The target is bacterial 2-amino-4-hydroxy-6-hydroxymethyldihydropteridine pyrophosphokinase, an enzyme of folate synthesis.

Target sequence: MSIFLGLGTNLGNRKNNLNKSILLLNNSEKLNILCKSKIYETSPMENLEQGYFLNQIIKIEFNGTLEDLFLCTQKVERKMGKLNQKIRYQPRIIDIDILSFNDFIVNTEKISVPHPKIKFRKFVLKPWTDIDSNYILPNSKMTIKEHLDNISDLTDEVREYK

Starting minibinder, 77 residues: MSIYDEMEIKEDEMERLIKNDELDDAMNVFEQLKRLIRRVTEGGVPFDEEKFARILRRLRRLYKRLRRKQRRQRRRR

The two are predicted to dock like this:
Amino acid sequence: MSIFLGLGTNLGNRKNNLNKSILLLNNSEKLNILCKSKIYETSPMENLEQGYFLNQIIKIEFNGTLEDLFLCTQKVERKMGKLNQKIRYQPRIIDIDILSFNDFIVNTEKISVPHPKIKFRKFVLKPWTDIDSNYILPNSKMTIKEHLDNISDLTDEVREYK
Amino acid sequence: MSIYDEMEIKEDEMERLIKNDELDDAMNVFEQLKRLIRRVTEGGVPFDEEKFARILRRLRRLYKRLRRKQRRQRRRR
């Protein structure tokens, strides 16, 4: 049983945002953090309107449905937005994506697992290799490492932060 | 014209440039393709997984060919 979440942030104290989101997720009675990747930073080529993202993957244990987990992630995203309520213009402080939920293959209007862009995103694949580079998604025949190798030269650099 | 059509046209151009040993120009087209790839992966454009996967597979082959020719060109100098 394997559940993976993707965390991303590009505003304020980015490392603190990742740490706070993990603490808030872990406060849920249904959710336990099993392990965390290192933190990575993506070097954007020509994104003049956005700051640099930090990304991290976590593996969790969750005693609930996929829909319960989705609501849990939404609650944390909203709560962290409230922590900066004095800022008038503020994109989302934290993005929490459900990347994979056990062996489920689900595509609804609100939820798609495995996340359809995993195999194309180095900022997801690289941190995932810290946790389980040999993991194979239920809708794939390739490991996380193999997916990463397939795109490694084709996308922006992703480097360990600090 | 879709972003996928645009990427396919640029891959055709890249391939032609590689064939004609115009390697600096091929590299410029490759950098343009990377920007389009980023637009797809970051969102905001319609996502077509099958087309995108096909484009990336071809691009990987083209890039390997480009790098091989670049190495050979250096040896001749």

The target site combines nonpolar side chains, Phe120 and Leu154, with charged ones, including Glu46, Lys119 and Asp156. The binder meets it with helices 2 and 3 and the loop between them. All structures and binding effects here are computed, and none has been tested experimentally. Each step mutates the parent sequence, meaning the best design up to that point.

## Step 1: R38K, E42R and F52Y

The R38K/E42R/F52Y variant should bind the target far less tightly than the parent sequence. In the parent, binder Arg38 forms a salt bridge with target Asp156, binder Glu42 grazes target Lys117 and Arg121, and binder Phe52 rests on target Phe120. The variant cannot be placed reliably, so its contacts are unknown. An arginine at 42 might be repelled by its basic neighbors.

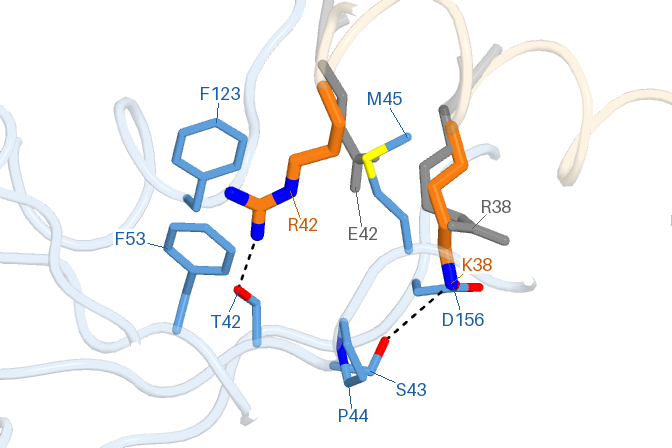
R38K and E42R near target Met45, Phe123 and Asp156, with old side chains gray, new ones orange and target residues blue. Only one of the repeated predictions is pictured each time, with dashes for its possible hydrogen bonds; the text counts only contacts that most of the models share.

## Step 2: E42A and F52W

Against the target, the E42A/F52W variant is predicted to perform far worse than the parent sequence. Again no dependable complex emerges. Alanine removes the binder's acid near target Lys117 and Arg121, while tryptophan enlarges the ring facing target Phe120. Either could be responsible.

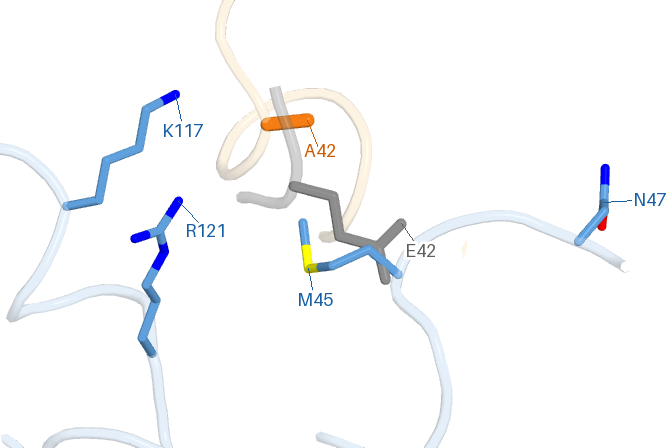
E42A with target Met45, Lys117 and Arg121.

## Step 3: F47Y and A53L

With F47Y and A53L installed, the binder is expected to prove greatly inferior. Phe47, in the binder's loop, lies against target Pro116, Lys117 and Phe120, and Ala53 of helix 3 also meets Phe120. The added hydroxyl or the larger leucine may disturb this cluster, though the variant's placement is too uncertain to tell.

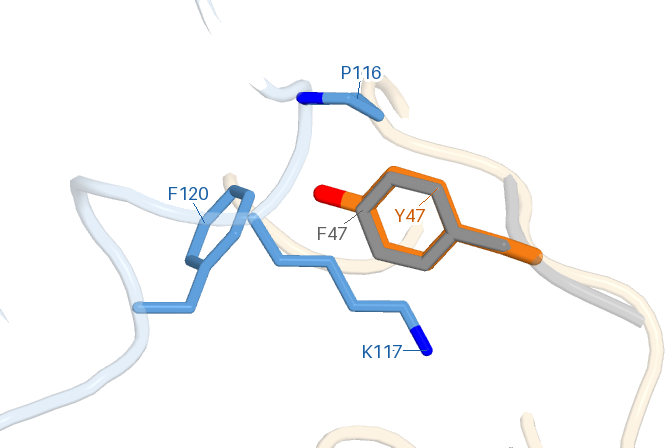
F47Y laid onto the parent's pose, with target Pro116, Lys117 and Phe120.

## Step 4: F30L and I37L

The F30L/I37L variant should bind less tightly than the parent sequence. On binder helix 2, Phe30 reaches target Leu154, but leucine makes no lasting contact. Binder residue 37 still brushes Leu154 and loses its light touch on target Thr155. Binder Tyr63 gains contact with Leu154, apparently too little to compensate.

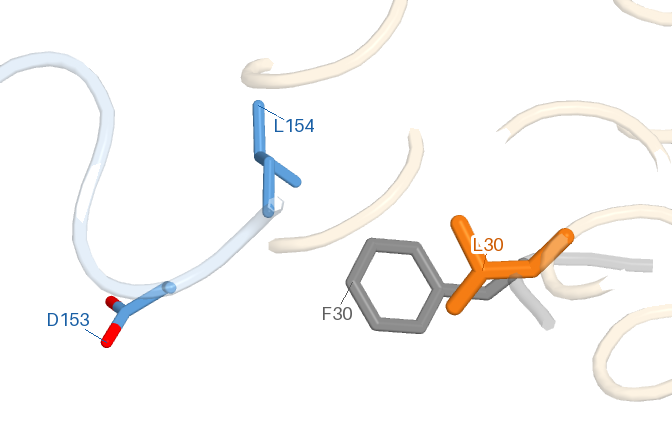
F30L with target Asp153 and Leu154.

## Step 5: F30N and R60N

Against the target, the F30N/R60N variant is predicted to fare far worse than the parent sequence. The small, polar Asn30 of the binder loses target Leu154. On helix 3, Arg60 lies along target Asn150 and hydrogen-bonds to it, whereas Asn60 contacts Leu154 instead. Giving up both a nonpolar contact and a hydrogen bond plausibly explains the drop.

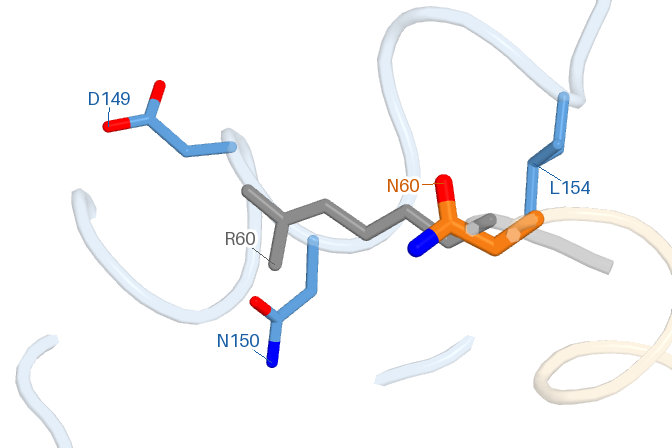
R60N with target Asp149, Asn150 and Leu154.

## Step 6: R39E and T41A

With R39E and T41A installed, the binder is expected to prove superior. On helix 2, Arg39 has no stable partner, while Glu39 leans on target Met45, despite the like charge of target Glu46 nearby. Binder Ala41 keeps threonine's contact with target Phe120 and its backbone hydrogen bond to target Arg121.

Neighboring contacts also change. Binder Arg38 gains hydrogen bonds to the side chain and backbone of target Ser43, and binder Glu42 meets target Phe123, although binder Arg35 loses its packing against Glu46. Helix 2 may simply be seated better. Both mutations are carried forward.

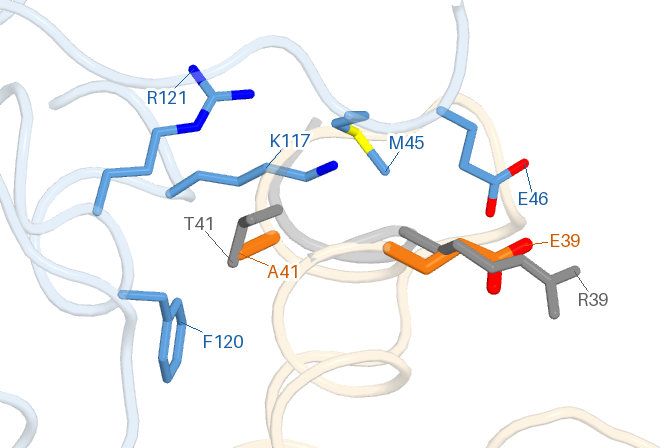
T41A and R39E with target Met45, Glu46, Phe120 and Arg121.

## Step 7: R38M, V40W and F47I

The R38M/V40W/F47I variant should bind far less tightly than the parent sequence. It has no trustworthy placement. Methionine cannot reproduce binder Arg38's polar bonds to target Ser43 and Asp156. Tryptophan adds bulk where binder Val40 makes a backbone hydrogen bond to target Lys117, and isoleucine removes the loop's ring from target Pro116 and Phe120.

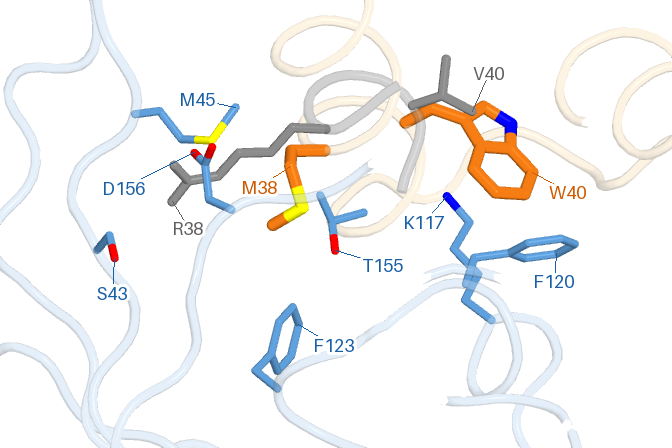
R38M and V40W with target Ser43, Lys117, Phe120 and Asp156.

## Step 8: E39D and A53G

Against the target, the E39D/A53G variant is predicted to perform worse than the parent sequence. Binder Asp39 keeps the charge but no longer reaches target Met45, and binder Arg38 loses Met45 and its hydrogen bonds to target Ser43. Binder Gly53 only skims target Phe120. Both new residues also favor helices less than the old ones, which may contribute.

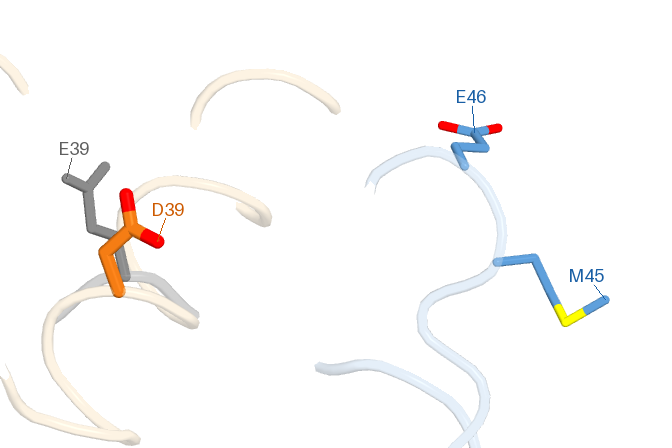
E39D with target Met45 and Glu46.

## Step 9: V40I and Y63V

With V40I and Y63V installed, the binder is expected to prove inferior. Binder Ile40 retains the backbone hydrogen bond to target Lys117. On helix 3, Tyr63 lies against target Asp153, while valine merely brushes target Leu154. Binder Arg60 gains contact with Leu154, but binder Arg38 loses its bond to the target's Ser43 side chain. The losses seem to outweigh the gain.

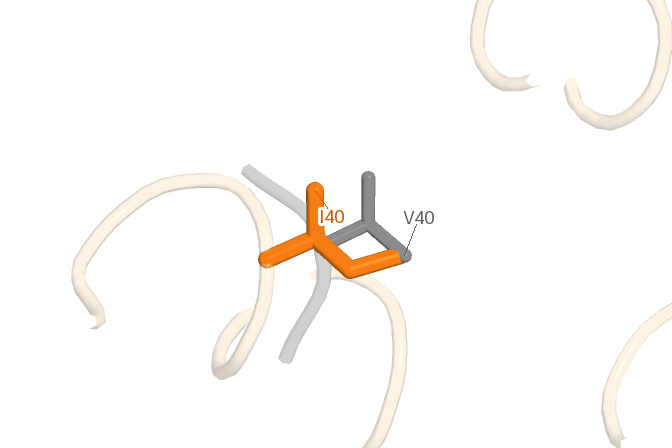
V40I, with no target residue close enough to be drawn.

## Step 10: R38W, F47E and L59Y

The R38W/F47E/L59Y variant should bind much more weakly than the parent sequence. Its position on the target is unresolved. Tryptophan cannot replace binder Arg38's salt bridge to target Asp156, glutamate puts a charge into the loop's nonpolar contact with target Pro116 and Phe120, and tyrosine may crowd the spot where binder Leu59 meets target Leu154.

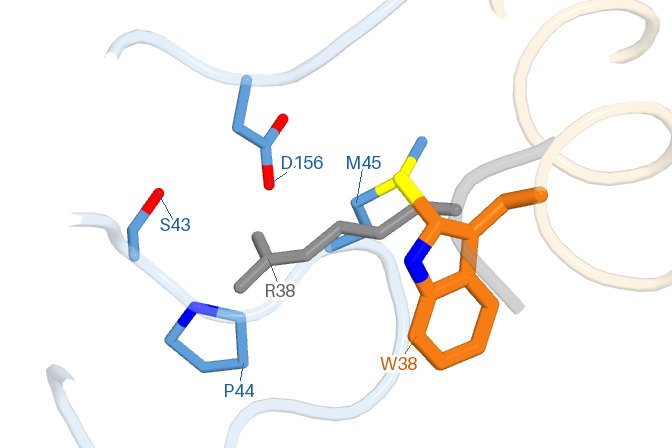
R38W with target Ser43, Pro44, Met45 and Asp156.

## Step 11: F30L, E42M and Y63K

Against the target, the F30L/E42M/Y63K variant is predicted to perform far worse than the parent sequence. Binder Leu30 again misses target Leu154. Binder Met42 keeps target Phe123, trades Met45 for target Phe53, and adds a backbone hydrogen bond to target Arg121. Binder Lys63 bonds to the backbone of target Asp153 in place of tyrosine's packing.

Elsewhere, binder Lys34, Phe47 and Ala53 lose target Leu154, Pro116 and Phe120, respectively. New hydrogen bonds apparently do not repay such widespread loss of packing.

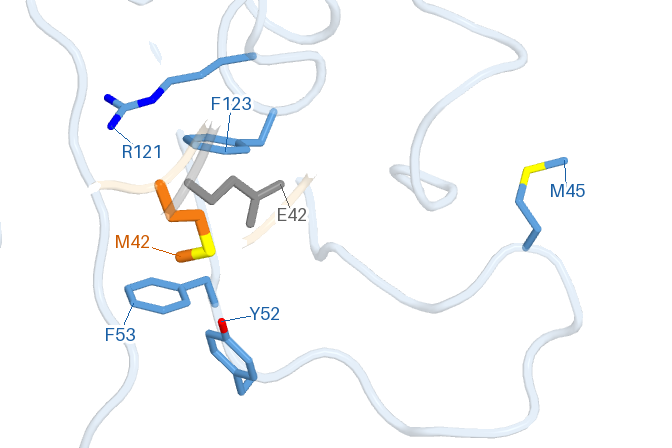
E42M with target Met45, Phe53, Arg121 and Phe123.

## Step 12: G44D and L62I

With G44D and L62I installed, the binder is expected to prove superior. Gly44 in the binder's loop has no steady partner, whereas Asp44 touches target Arg88. An acid suits that basic neighbor, although no salt bridge appears between them. Residue 62 on helix 3 makes no lasting target contact as either leucine or isoleucine, so contacts cannot explain any role it has. Both mutations join the parent sequence.

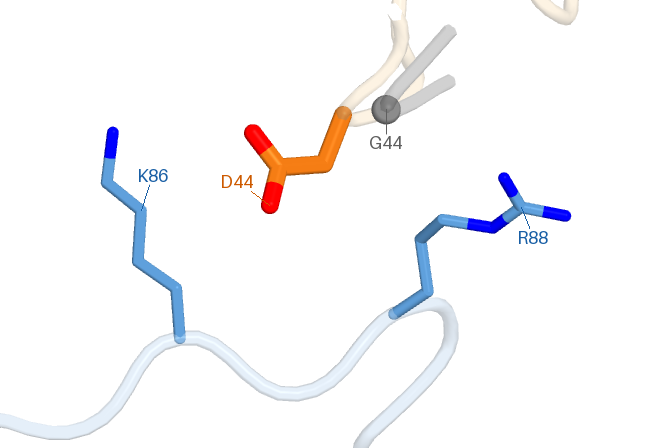
G44D with target Lys86 and Arg88.

## Step 13: E49R and F52L

The E49R/F52L variant should bind far less tightly than the parent sequence. No credible complex forms in the model. Glu49 on binder helix 3 lies against target Lys119 and Phe120 and forms a salt bridge with the lysine, which arginine would likely repel. Leucine at binder position 52 also removes an aromatic partner of Phe120.

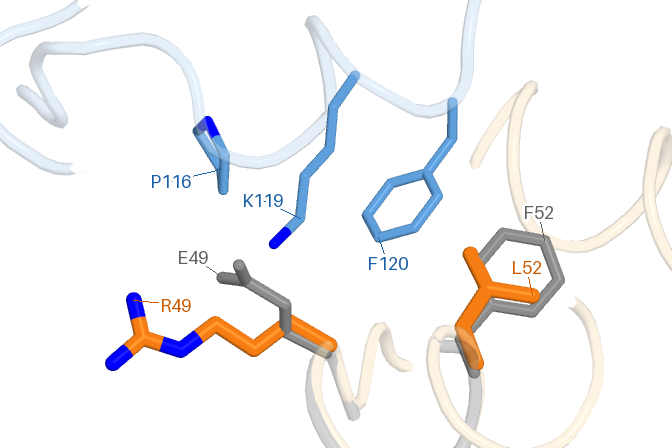
E49R and F52L laid onto the parent's pose, with target Pro116, Lys119 and Phe120.

## Step 14: R38P and E49L

Against the target, the R38P/E49L variant is predicted to fare far worse than the parent sequence. It too cannot be placed with confidence. Binder Arg38 by now also bonds to the backbone of target Pro44. Proline offers none of arginine's polar bonds and may kink helix 2, while binder Leu49 cannot pair with the charge of target Lys119.

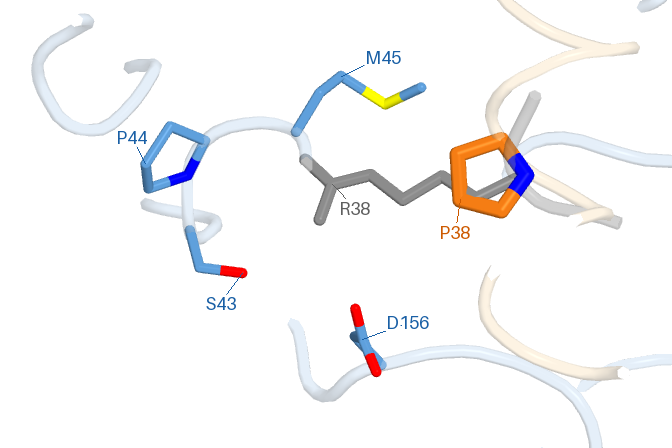
R38P laid onto the parent's pose, with target Ser43, Pro44, Met45 and Asp156.

## Step 15: A53S, L56I and L59A

With A53S, L56I and L59A installed, the binder is expected to prove superior. All lie on helix 3. Ser53 lightly touches target Lys119 and Phe120, where alanine sat firmly against Phe120. Ile56 spans target Phe120 and Leu154 as leucine does, and Ala59 keeps Leu154 despite its smaller size. These contacts do not explain the gain, though a subtly better fit is possible. All three mutations are carried forward.

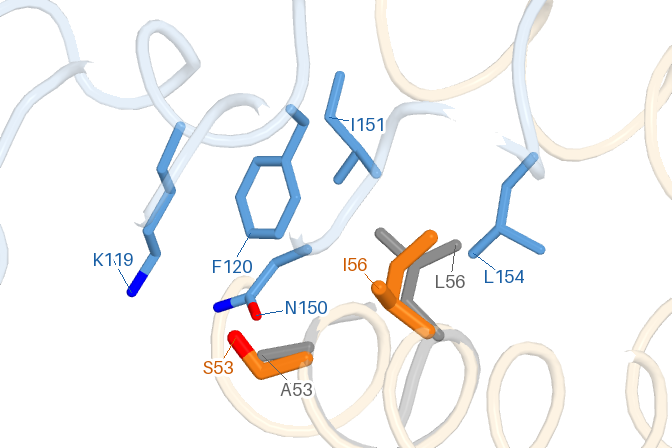
L56I and A53S with target Lys119, Phe120 and Leu154.

## Step 16: F30Y and I56V

The F30Y/I56V variant should bind less tightly than the parent sequence. Binder Tyr30 keeps target Leu154 and adds a hydrogen bond to the backbone of target Asp153. The shorter binder Val56, however, holds target Phe120 but loses Leu154. Binder Ala59 also loses Leu154, and binder Arg38 its bond to the target's Ser43 side chain. Thinner coverage of Leu154 is a likely cost.

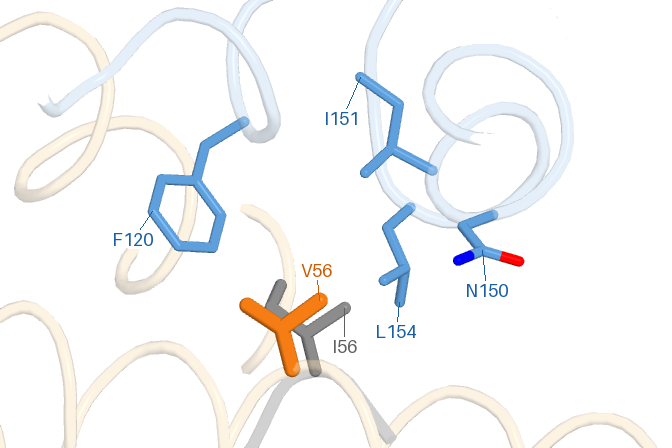
I56V with target Phe120, Ile151 and Leu154.

## Step 17: R38I and A41E

Against the target, the R38I/A41E variant is predicted to perform far worse than the parent sequence. Binder Ile38 touches target Met45 and Thr155 but forfeits arginine's bonds to Ser43, Pro44 and Asp156. Binder Glu41 shifts its packing from target Phe120 to Arg121 and adds a backbone bond to target Lys117, while binder Glu42 loses target Phe123. The missing arginine network probably matters, since every variant lacking it fares badly.

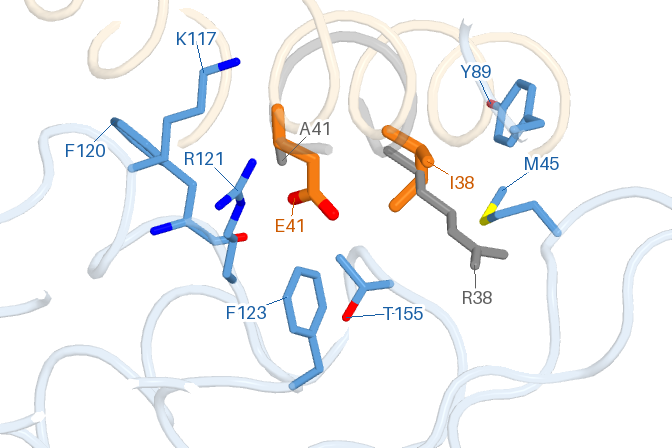
R38I and A41E with target Met45, Phe120, Arg121 and Thr155.

## Step 18: F47W and S53W

With F47W and S53W installed, the binder is expected to prove inferior. Binder Trp47 preserves the loop's contacts with target Pro116, Lys117 and Phe120, and binder Trp53 meets Phe120 more fully than serine does. Yet binder Glu49 loses its packing against target Lys119, suggesting that the larger rings displace a neighbor.

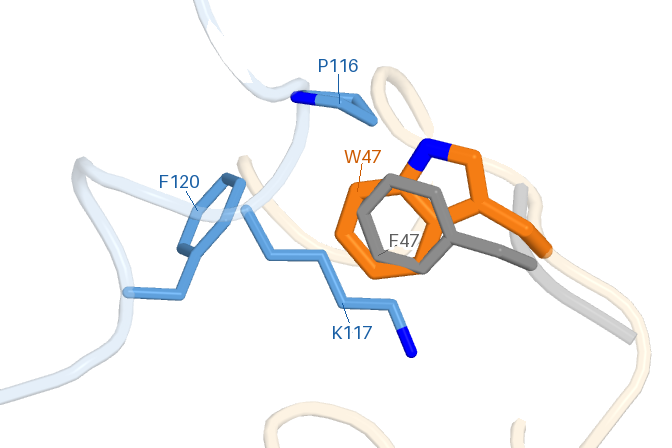
F47W with target Pro116, Lys117 and Phe120.

## What the target asks of a binder

The best design comes from step 15. It carries R39E, T41A, G44D, A53S, L56I, L59A and L62I, and is predicted to bind far better than the starting design.

Final sequence: MSIYDEMEIKEDEMERLIKNDELDDAMNVFEQLKRLIREVAEGDVPFDEEKFSRIIRRARRIYKRLRRKQRRQRRRR

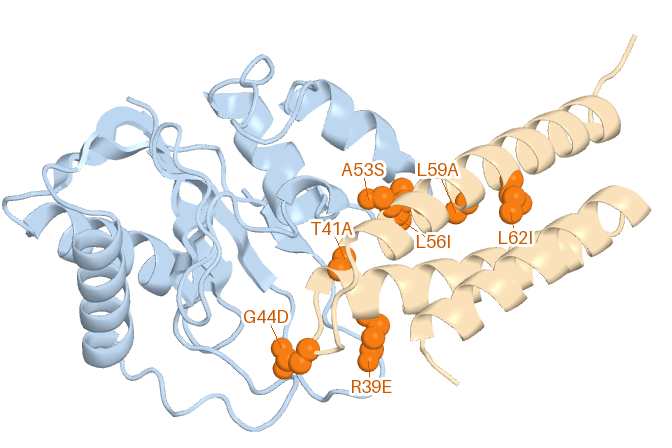
The final complex, with the target pale blue, the binder pale orange and side chains that differ from the start as orange spheres.

In this confidently modeled interface, binder Glu39 forms a salt bridge with target Arg88, while binder Asp44 no longer makes a steady contact. Because mutations always arrive in groups, preferences at single positions remain inferences.

The predictions favor nonpolar coverage of target Phe120 and Leu154. Around Phe120, that means phenylalanines at binder positions 47 and 52, with small residues at 41 and 53. Isoleucine or leucine at 56 bridges to Leu154, which also meets binder Phe30, Lys34 and Ala59.

Around this core, they favor binder Arg38 for target Ser43, Pro44 and Asp156, and binder glutamates at 39, 42 and 49 for target Arg88, Phe123 and Lys119, respectively. Binder Arg35, Arg60 and Tyr63 complete the rim at target Glu46, Asn150 and Asp153, and the binder's backbone bonds to target Lys117 and Arg121.

The models argue against replacing binder Arg38, Phe47 or Phe52, removing the acid at 49, shortening residues 30, 56 or 63, and crowding position 53. An added hydrogen bond is no assurance of better predicted binding when existing packing is lost.